User: The target is an AraC-family transcriptional regulator from Gemmiger, possibly just one domain of it: MPTSFTSARITSAVCSKKTINLSLIEYINGVRIKAAQNMIEKTNESISSVAEKTGFMTSAHFRRVFKDATGLSPQQYRQYFKRVNKPEK

The starting binder is a nanobody: QVQLQESGGGLVQAGGSLRLSCAASAADTDNFYWGWYRQAPGKERAAAAAAGPYGPGAAADSVKGRFTISRDNAKNTVYLQMNSLKPEDTAVYYCAARRWSRGSPEYWGQGTQVTVSS

Here is the predicted structure of the unmutated complex.
């Protein structure tokens, strides 16, 4: 199920630390980051709330992963998309 | 081994434009975090732009509005479009890459010289 927030599937796949596959971690974080992008674009939720609702354990970890995925901090991303998505008359 | 090869550097007048390219050999770059870095004479190497697999990327504040990073995954290539060039942009420009979910850059190009004359 390639949807956002597949935590149940992901939790079951990562239940053993010794078998964690870095490609699986990449996939999980990709799903979470896509969900976070949508939330940042569509709402004014705090970055901490976005991190929590998209399944990240801490805001610090979320910020690192988000910048890695997008090239922007979550706040820079929000500012960028507000600017580029201004309504046109 | 992945090897990165920069191209597109050269001499250009102030106000001009250049496009740098960096191609990865024999690699699937869909999940790469790409970086462009530059080192001016006597200065530390500094980030100029970066792009992960899921966003537009960003240029450093010092070049914001003038430099744009983009990527073409089908060609395993990242670009740096440099507009409105200034003499202070003179530097060796390096391409670097790693998988986006990991720490330090794992692959570096050898660099390409950009010289902006006044």
């Amino acid at each position: 199920m390639p949807t956002s927030f597949t935590s149940a599937r992901i939790t079951s796949a990562v239940c053993s630390k010794k078998t964690i596959n870095l490609s699986l971690i990449e996939y999980i974080n990709g799903v979470r980051i896509k969900a976070a992008q949508n939330m940042i674009e569509k709402t004014n939720e705090s970055i901490s709330s976005v991190a929590e609702k998209t399944g990240f354990m801490t805001s610090a970890h979320f910020r690192r992963v988000f910048k890695d995925a997008t090239g922007l901090s979550p706040q820079q991303y929000r500012q960028y998309f507000k600017r580029v998505n201004k309504p046109e008359k | 081994q992945v090897q990165l090869q920069e191209s597109g550097g050269g001499l250009v007048q102030a106000g001009g434009s250049l496009r740098l390219s960096c191609a990865a050999s024999a690699a699937d770059t869909d999940n790469f975090y790409w970086g462009w870095y530059r080192q001016a004479p006597g200065k530390e190497r500094a980030a100029a732009a970066a792009a992960g697999p899921y966003g537009p990327g960003a240029a450093a504040d010092s070049v914001k509005g003038r430099f744009t990073i983009s990527r073409d995954n089908a060609k395993n290539t990242v670009y740096l479009q440099m507009n409105s060039l200034k003499p202070e942009d003179t530097a060796v420009y390096y391409c670097a890459a790693r998988r986006w979910s990991r720490g330090s850059p794992e692959y570096w190009g050898q660099g390409t010289q950009v010289t902006v004359s006044s």

Where do they meet?

Expert: The nanobody's CDRs cover a mostly helical face of the target that includes E26, G30, K34, D68, A69, T70 and Y80, plus loop residues G71 and L72. Numbering runs sequentially along each chain, without an antibody scheme. All structures and binding effects here are computed predictions, and none is measured.

User: Taking the starting binder as the parent sequence, what does G52->F do?

Expert: It scores below the parent. G52, in CDR2, only grazes target residues D68 through G71. The phenylalanine variant has no reliable pose, so its contacts cannot explain the drop.

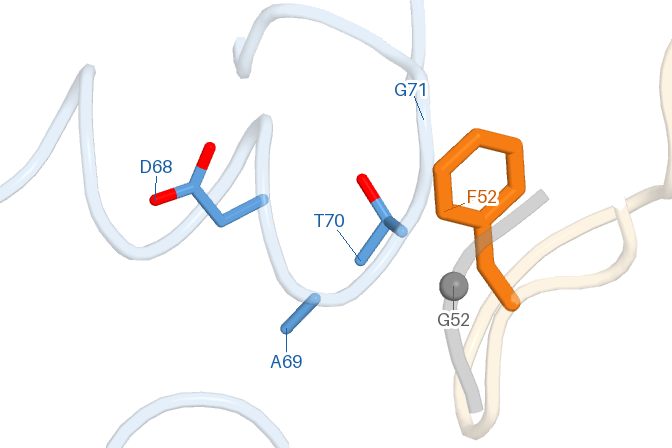
G52->F beside target D68, A69, T70 and G71, with the old side chain gray, the new one orange and target residues blue. The close-ups each come from a single predicted structure, whose polar contacts are dashed; the text counts only contacts that most of the models share.

User: And P56->I?

Expert: That variant scores far below the parent. P56, also in CDR2, rests against the target's L72 and Y80. Isoleucine is hydrophobic too, but yields no dependable pose, which suggests that proline's ring shape or backbone restraint matters.

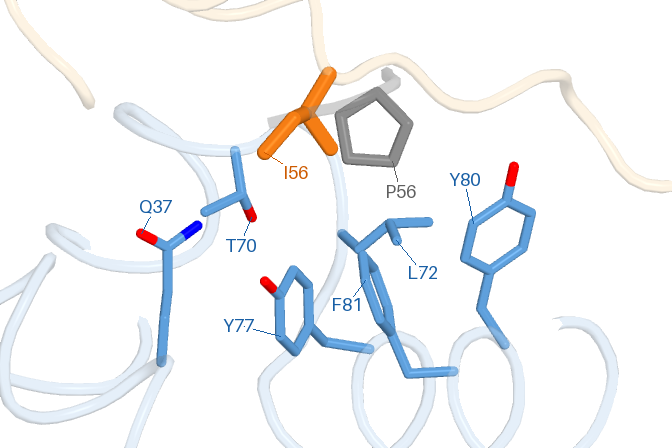
P56->I placed on the parent's pose, near target T70, L72 and Y80.

User: What about P53->V?

Expert: It falls far below the parent. This CDR2 proline lies against target A69. Valine is similar in size, yet the binder can no longer be placed with confidence, perhaps because the loop loses rigidity.

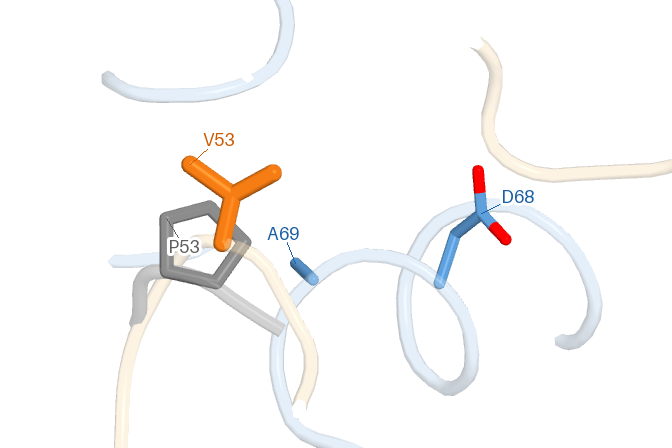
P53->V overlaid on the parent's pose, with target D68 and A69.

User: How does Y33->P fare?

Expert: The score is far below the parent's. Y33, in CDR1, leans on target D68, while the variant has no clear pose. Proline cannot reach as far and lacks a backbone NH, so it may both lose that contact and distort the chain.

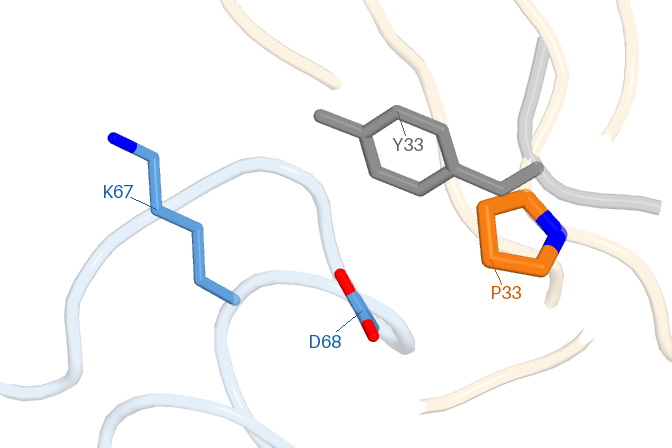
Y33->P beside target K67 and D68.

User: What happens with G52->T?

Expert: It scores far below the parent. Glycine's light touch on target D68 through G71 gives way to an uncertain pose. Threonine branches right next to the backbone, which may be awkward here.

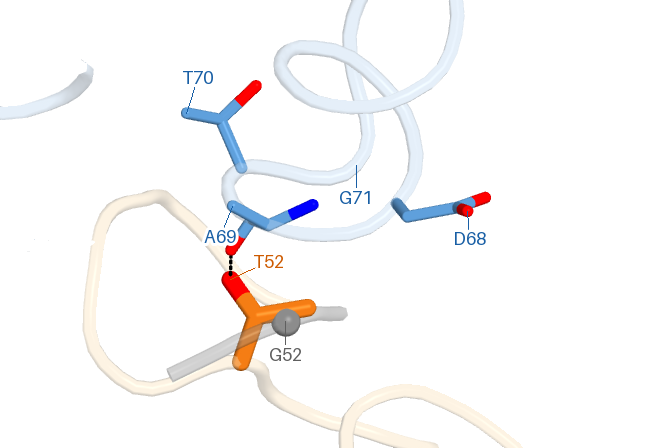
G52->T with target D68, A69, T70 and G71.

User: And P53->F?

Expert: This also lands far below the parent, with no trustworthy pose to replace proline's contact with target A69. Since a small and a large hydrophobic residue both fall short, the loop probably depends on proline's geometry.

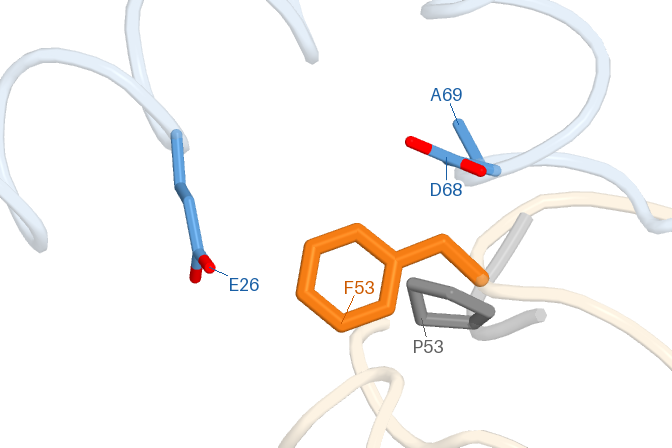
P53->F near target E26, D68 and A69.

User: What does G57->H do?

Expert: It scores below the parent. G57, in CDR2, forms a backbone-to-backbone hydrogen bond with target T70. Histidine leaves the pose unresolved, possibly because a side chain hinders such a close approach.

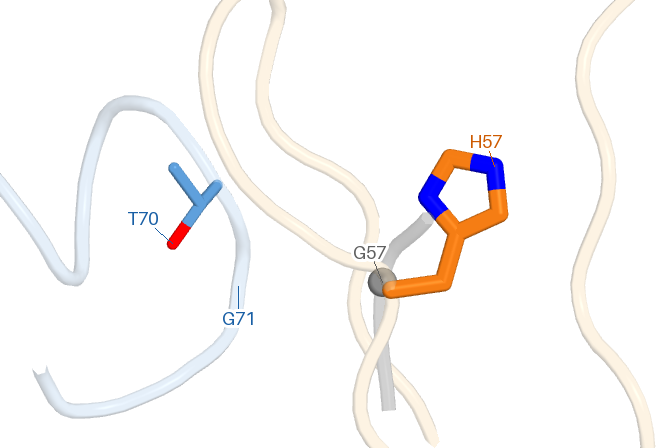
G57->H placed on the parent's pose, beside target T70 and G71.

User: And G57->L?

Expert: Leucine scores far below the parent. No convincing pose emerges where glycine had bonded to target T70, so a nonpolar side chain appears to be no remedy.

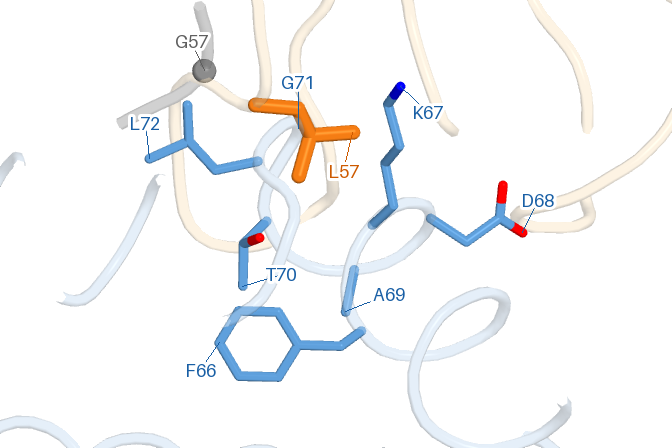
G57->L overlaid on the parent's pose, with target F66 through L72.

User: In CDR3, what about S101->R?

Expert: The variant comes out far below the parent. S101 just brushes target E26 and D68. Arginine might seem a match for those acids, but it gives no reliable pose and may be too large for the space.

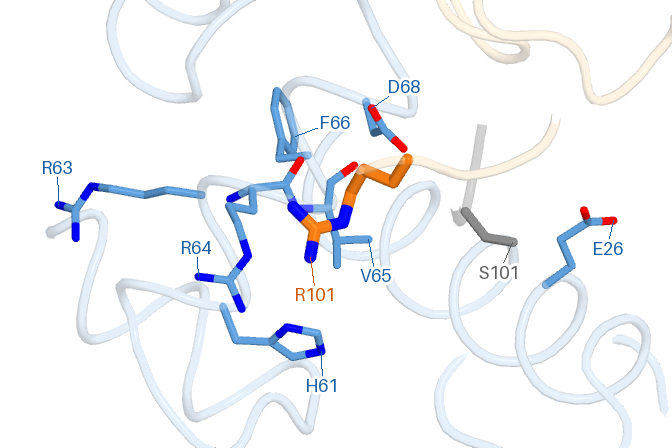
S101->R placed on the parent's pose, near target E26, R64, V65 and D68.

User: How about G57->Q?

Expert: It scores far below the parent, again without a clear pose. Aromatic, aliphatic and polar replacements all do worse, suggesting that glycine's smallness or flexibility suits this spot beside target T70.

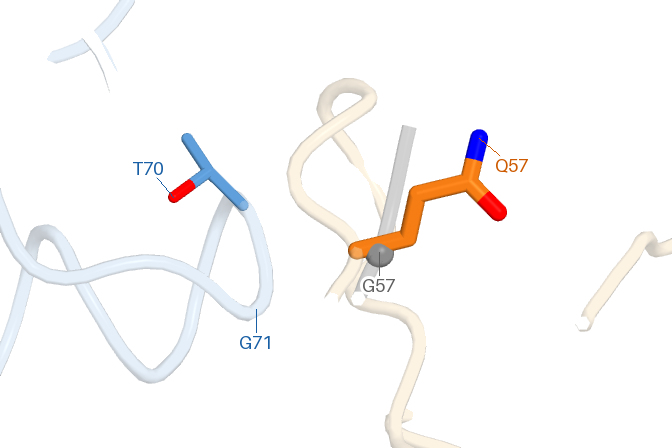
G57->Q overlaid on the parent's pose, with target T70 and G71.

User: What does Y33->R do?

Expert: It scores far above the parent. Arginine lies against target D68, as tyrosine did. A positive charge plausibly suits that acidic neighbor, but no salt bridge is predicted between them, so the contacts do not account for the size of the gain. This variant becomes the parent sequence.

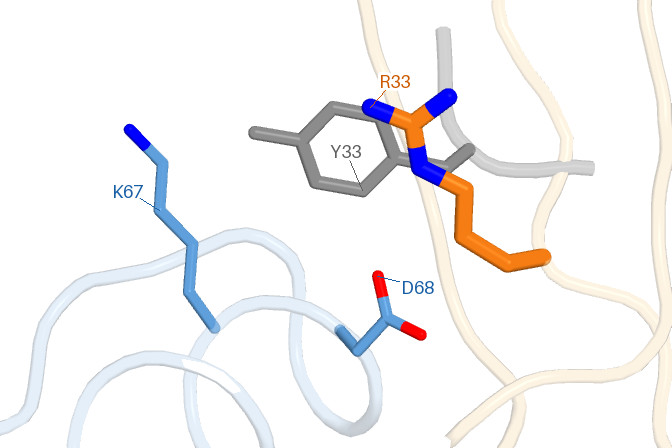
Y33->R beside target K67 and D68.

User: With R33 in place, what does G52->F do?

Expert: Now it scores above the parent. Where glycine only skimmed the surface, phenylalanine settles against target T70 and G71, whose lack of a side chain may leave room for a flat ring.

The interface also shifts elsewhere. Binder S101 gains side-chain and backbone hydrogen bonding to target E26, and binder R102 comes close to the like-charged target R64. The binder loses the G57 hydrogen bond to T70, the R98 salt bridge to D68 and the W100 contact with G30.

The same change scored lower alongside Y33, so its benefit depends on position 33, perhaps because arginine accommodates the ring better. The parent sequence now carries both changes.

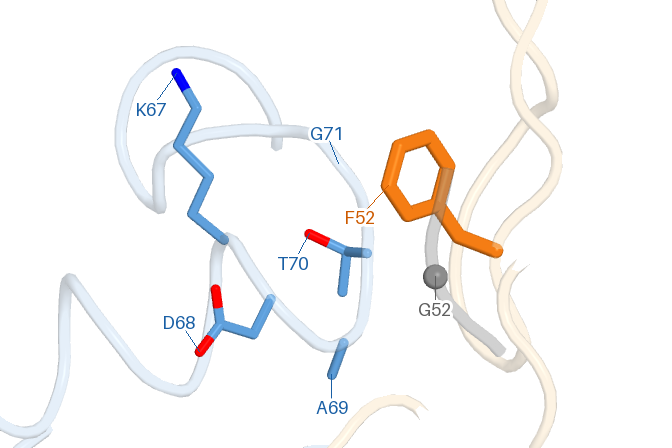
G52->F with target K67 through G71.

User: What about S101->D?

Expert: That puts the score far below the parent's. Aspartate still touches target E26, but it gives up serine's hydrogen bonds and brings two negative charges together, a likely cause of the drop. Binder R102 also loses its packing against target R64, while binder Y54 picks up target I33.

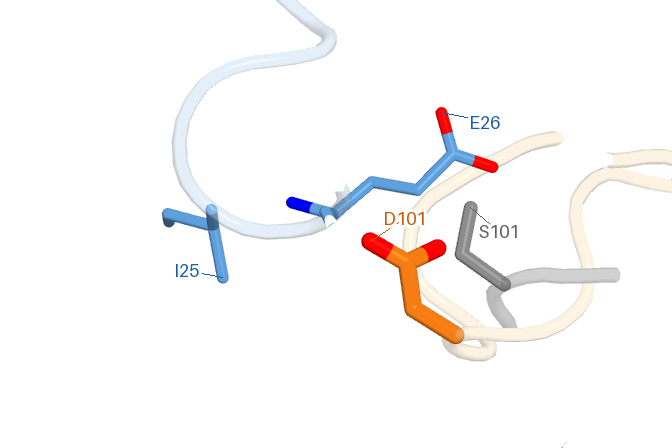
S101->D beside target I25 and E26.

User: And R102->L?

Expert: It scores below the parent. R102, in CDR3, lies against target R64 and D68 and forms a salt bridge with D68. Leucine instead meets the target's hydrophobic L22 and I25, and binder S101 loses its packing and backbone hydrogen bond with E26.

There are gains too: binder N31 hydrogen-bonds to E26, Y54 reaches I33, and R98 regains its salt bridge to D68. These apparently do not make up for the losses, even with the charge repulsion from R64 removed.

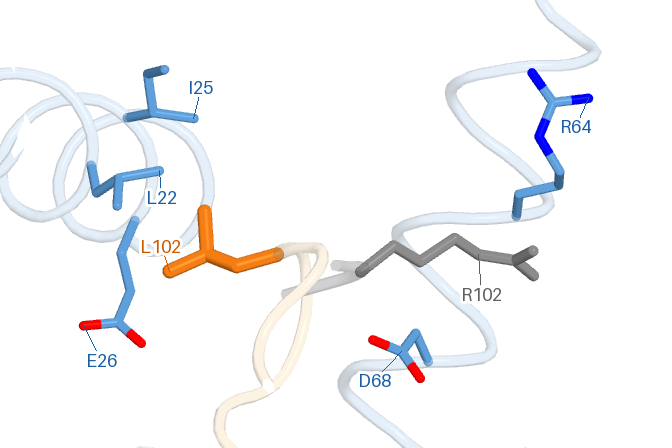
R102->L with target L22, I25, E26, R64 and D68.

User: How does Y54->I fare?

Expert: Isoleucine scores far below the parent. Y54, in CDR2, spans target G30, K34 and A69, and makes hydrogen bonds involving backbone atoms with Q37 and A69. The variant has no dependable pose, probably because a shorter, branched side chain cannot cover the same surface.

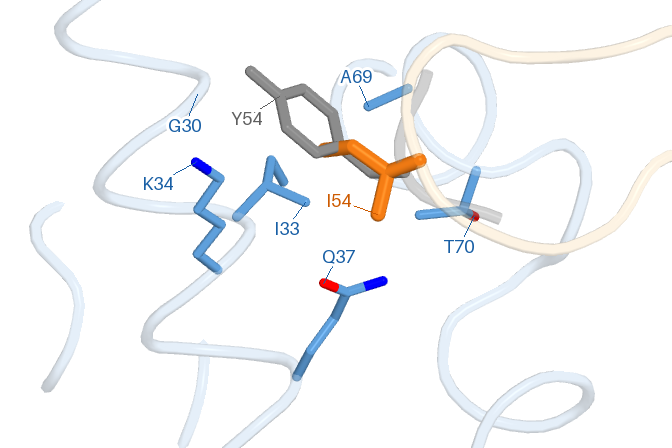
Y54->I placed on the parent's pose, near target G30, K34, Q37 and A69.

User: And G55->K?

Expert: The result is far below the parent's score. G55 makes only faint contact with target A69 and T70, yet lysine leaves the pose uncertain. Glycine may permit a CDR2 turn that other residues adopt less easily.

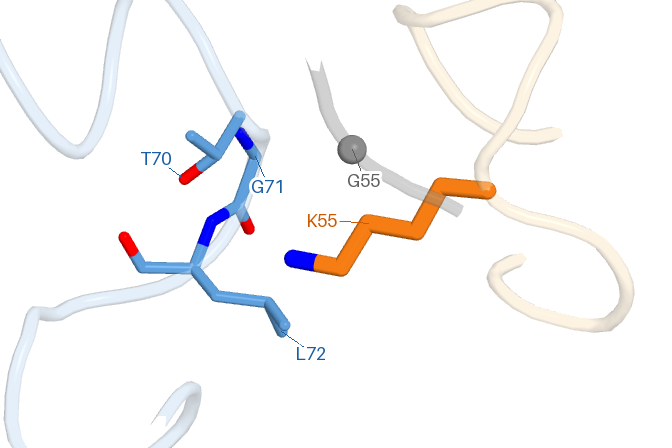
G55->K overlaid on the parent's pose, with target T70, G71 and L72.

User: Which design is best overall?

Expert: The one carrying Y33->R + G52->F: QVQLQESGGGLVQAGGSLRLSCAASAADTDNFRWGWYRQAPGKERAAAAAAFPYGPGAAADSVKGRFTISRDNAKNTVYLQMNSLKPEDTAVYYCAARRWSRGSPEYWGQGTQVTVSS

It scores far above the starting binder, and its predicted interface has moderate confidence.

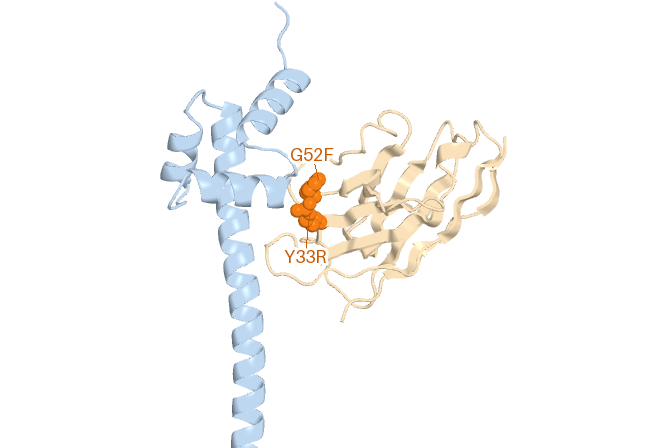
The final complex, with the target pale blue, the binder pale orange and the changed side chains as orange spheres.

User: What does this target want from a binder?

Expert: The predictions favor a shape-matched CDR2 and a CDR3 that complements the target's acids. In CDR2, the binder's aromatic Y54 covers target G30, K34 and A69, P56 meets L72 and Y80, and F52 lies over T70 and G71. That phenylalanine helps with arginine at binder position 33, but not with tyrosine.

In CDR3, positively charged R99 and R102 pair with target E26 and D68, respectively, and the small, neutral S101 hydrogen-bonds to E26. The large ring of W100 covers target E26, N29, V65, D68 and A69, though neither it nor R99 is tested by a change.

On the binder, the predictions argue against proline at 33, threonine at 52, isoleucine at 54, an acidic or long basic residue at 101, and leucine at 102. They also favor keeping P53, G55, P56 and G57, which probably give CDR2 the shape that fits this target.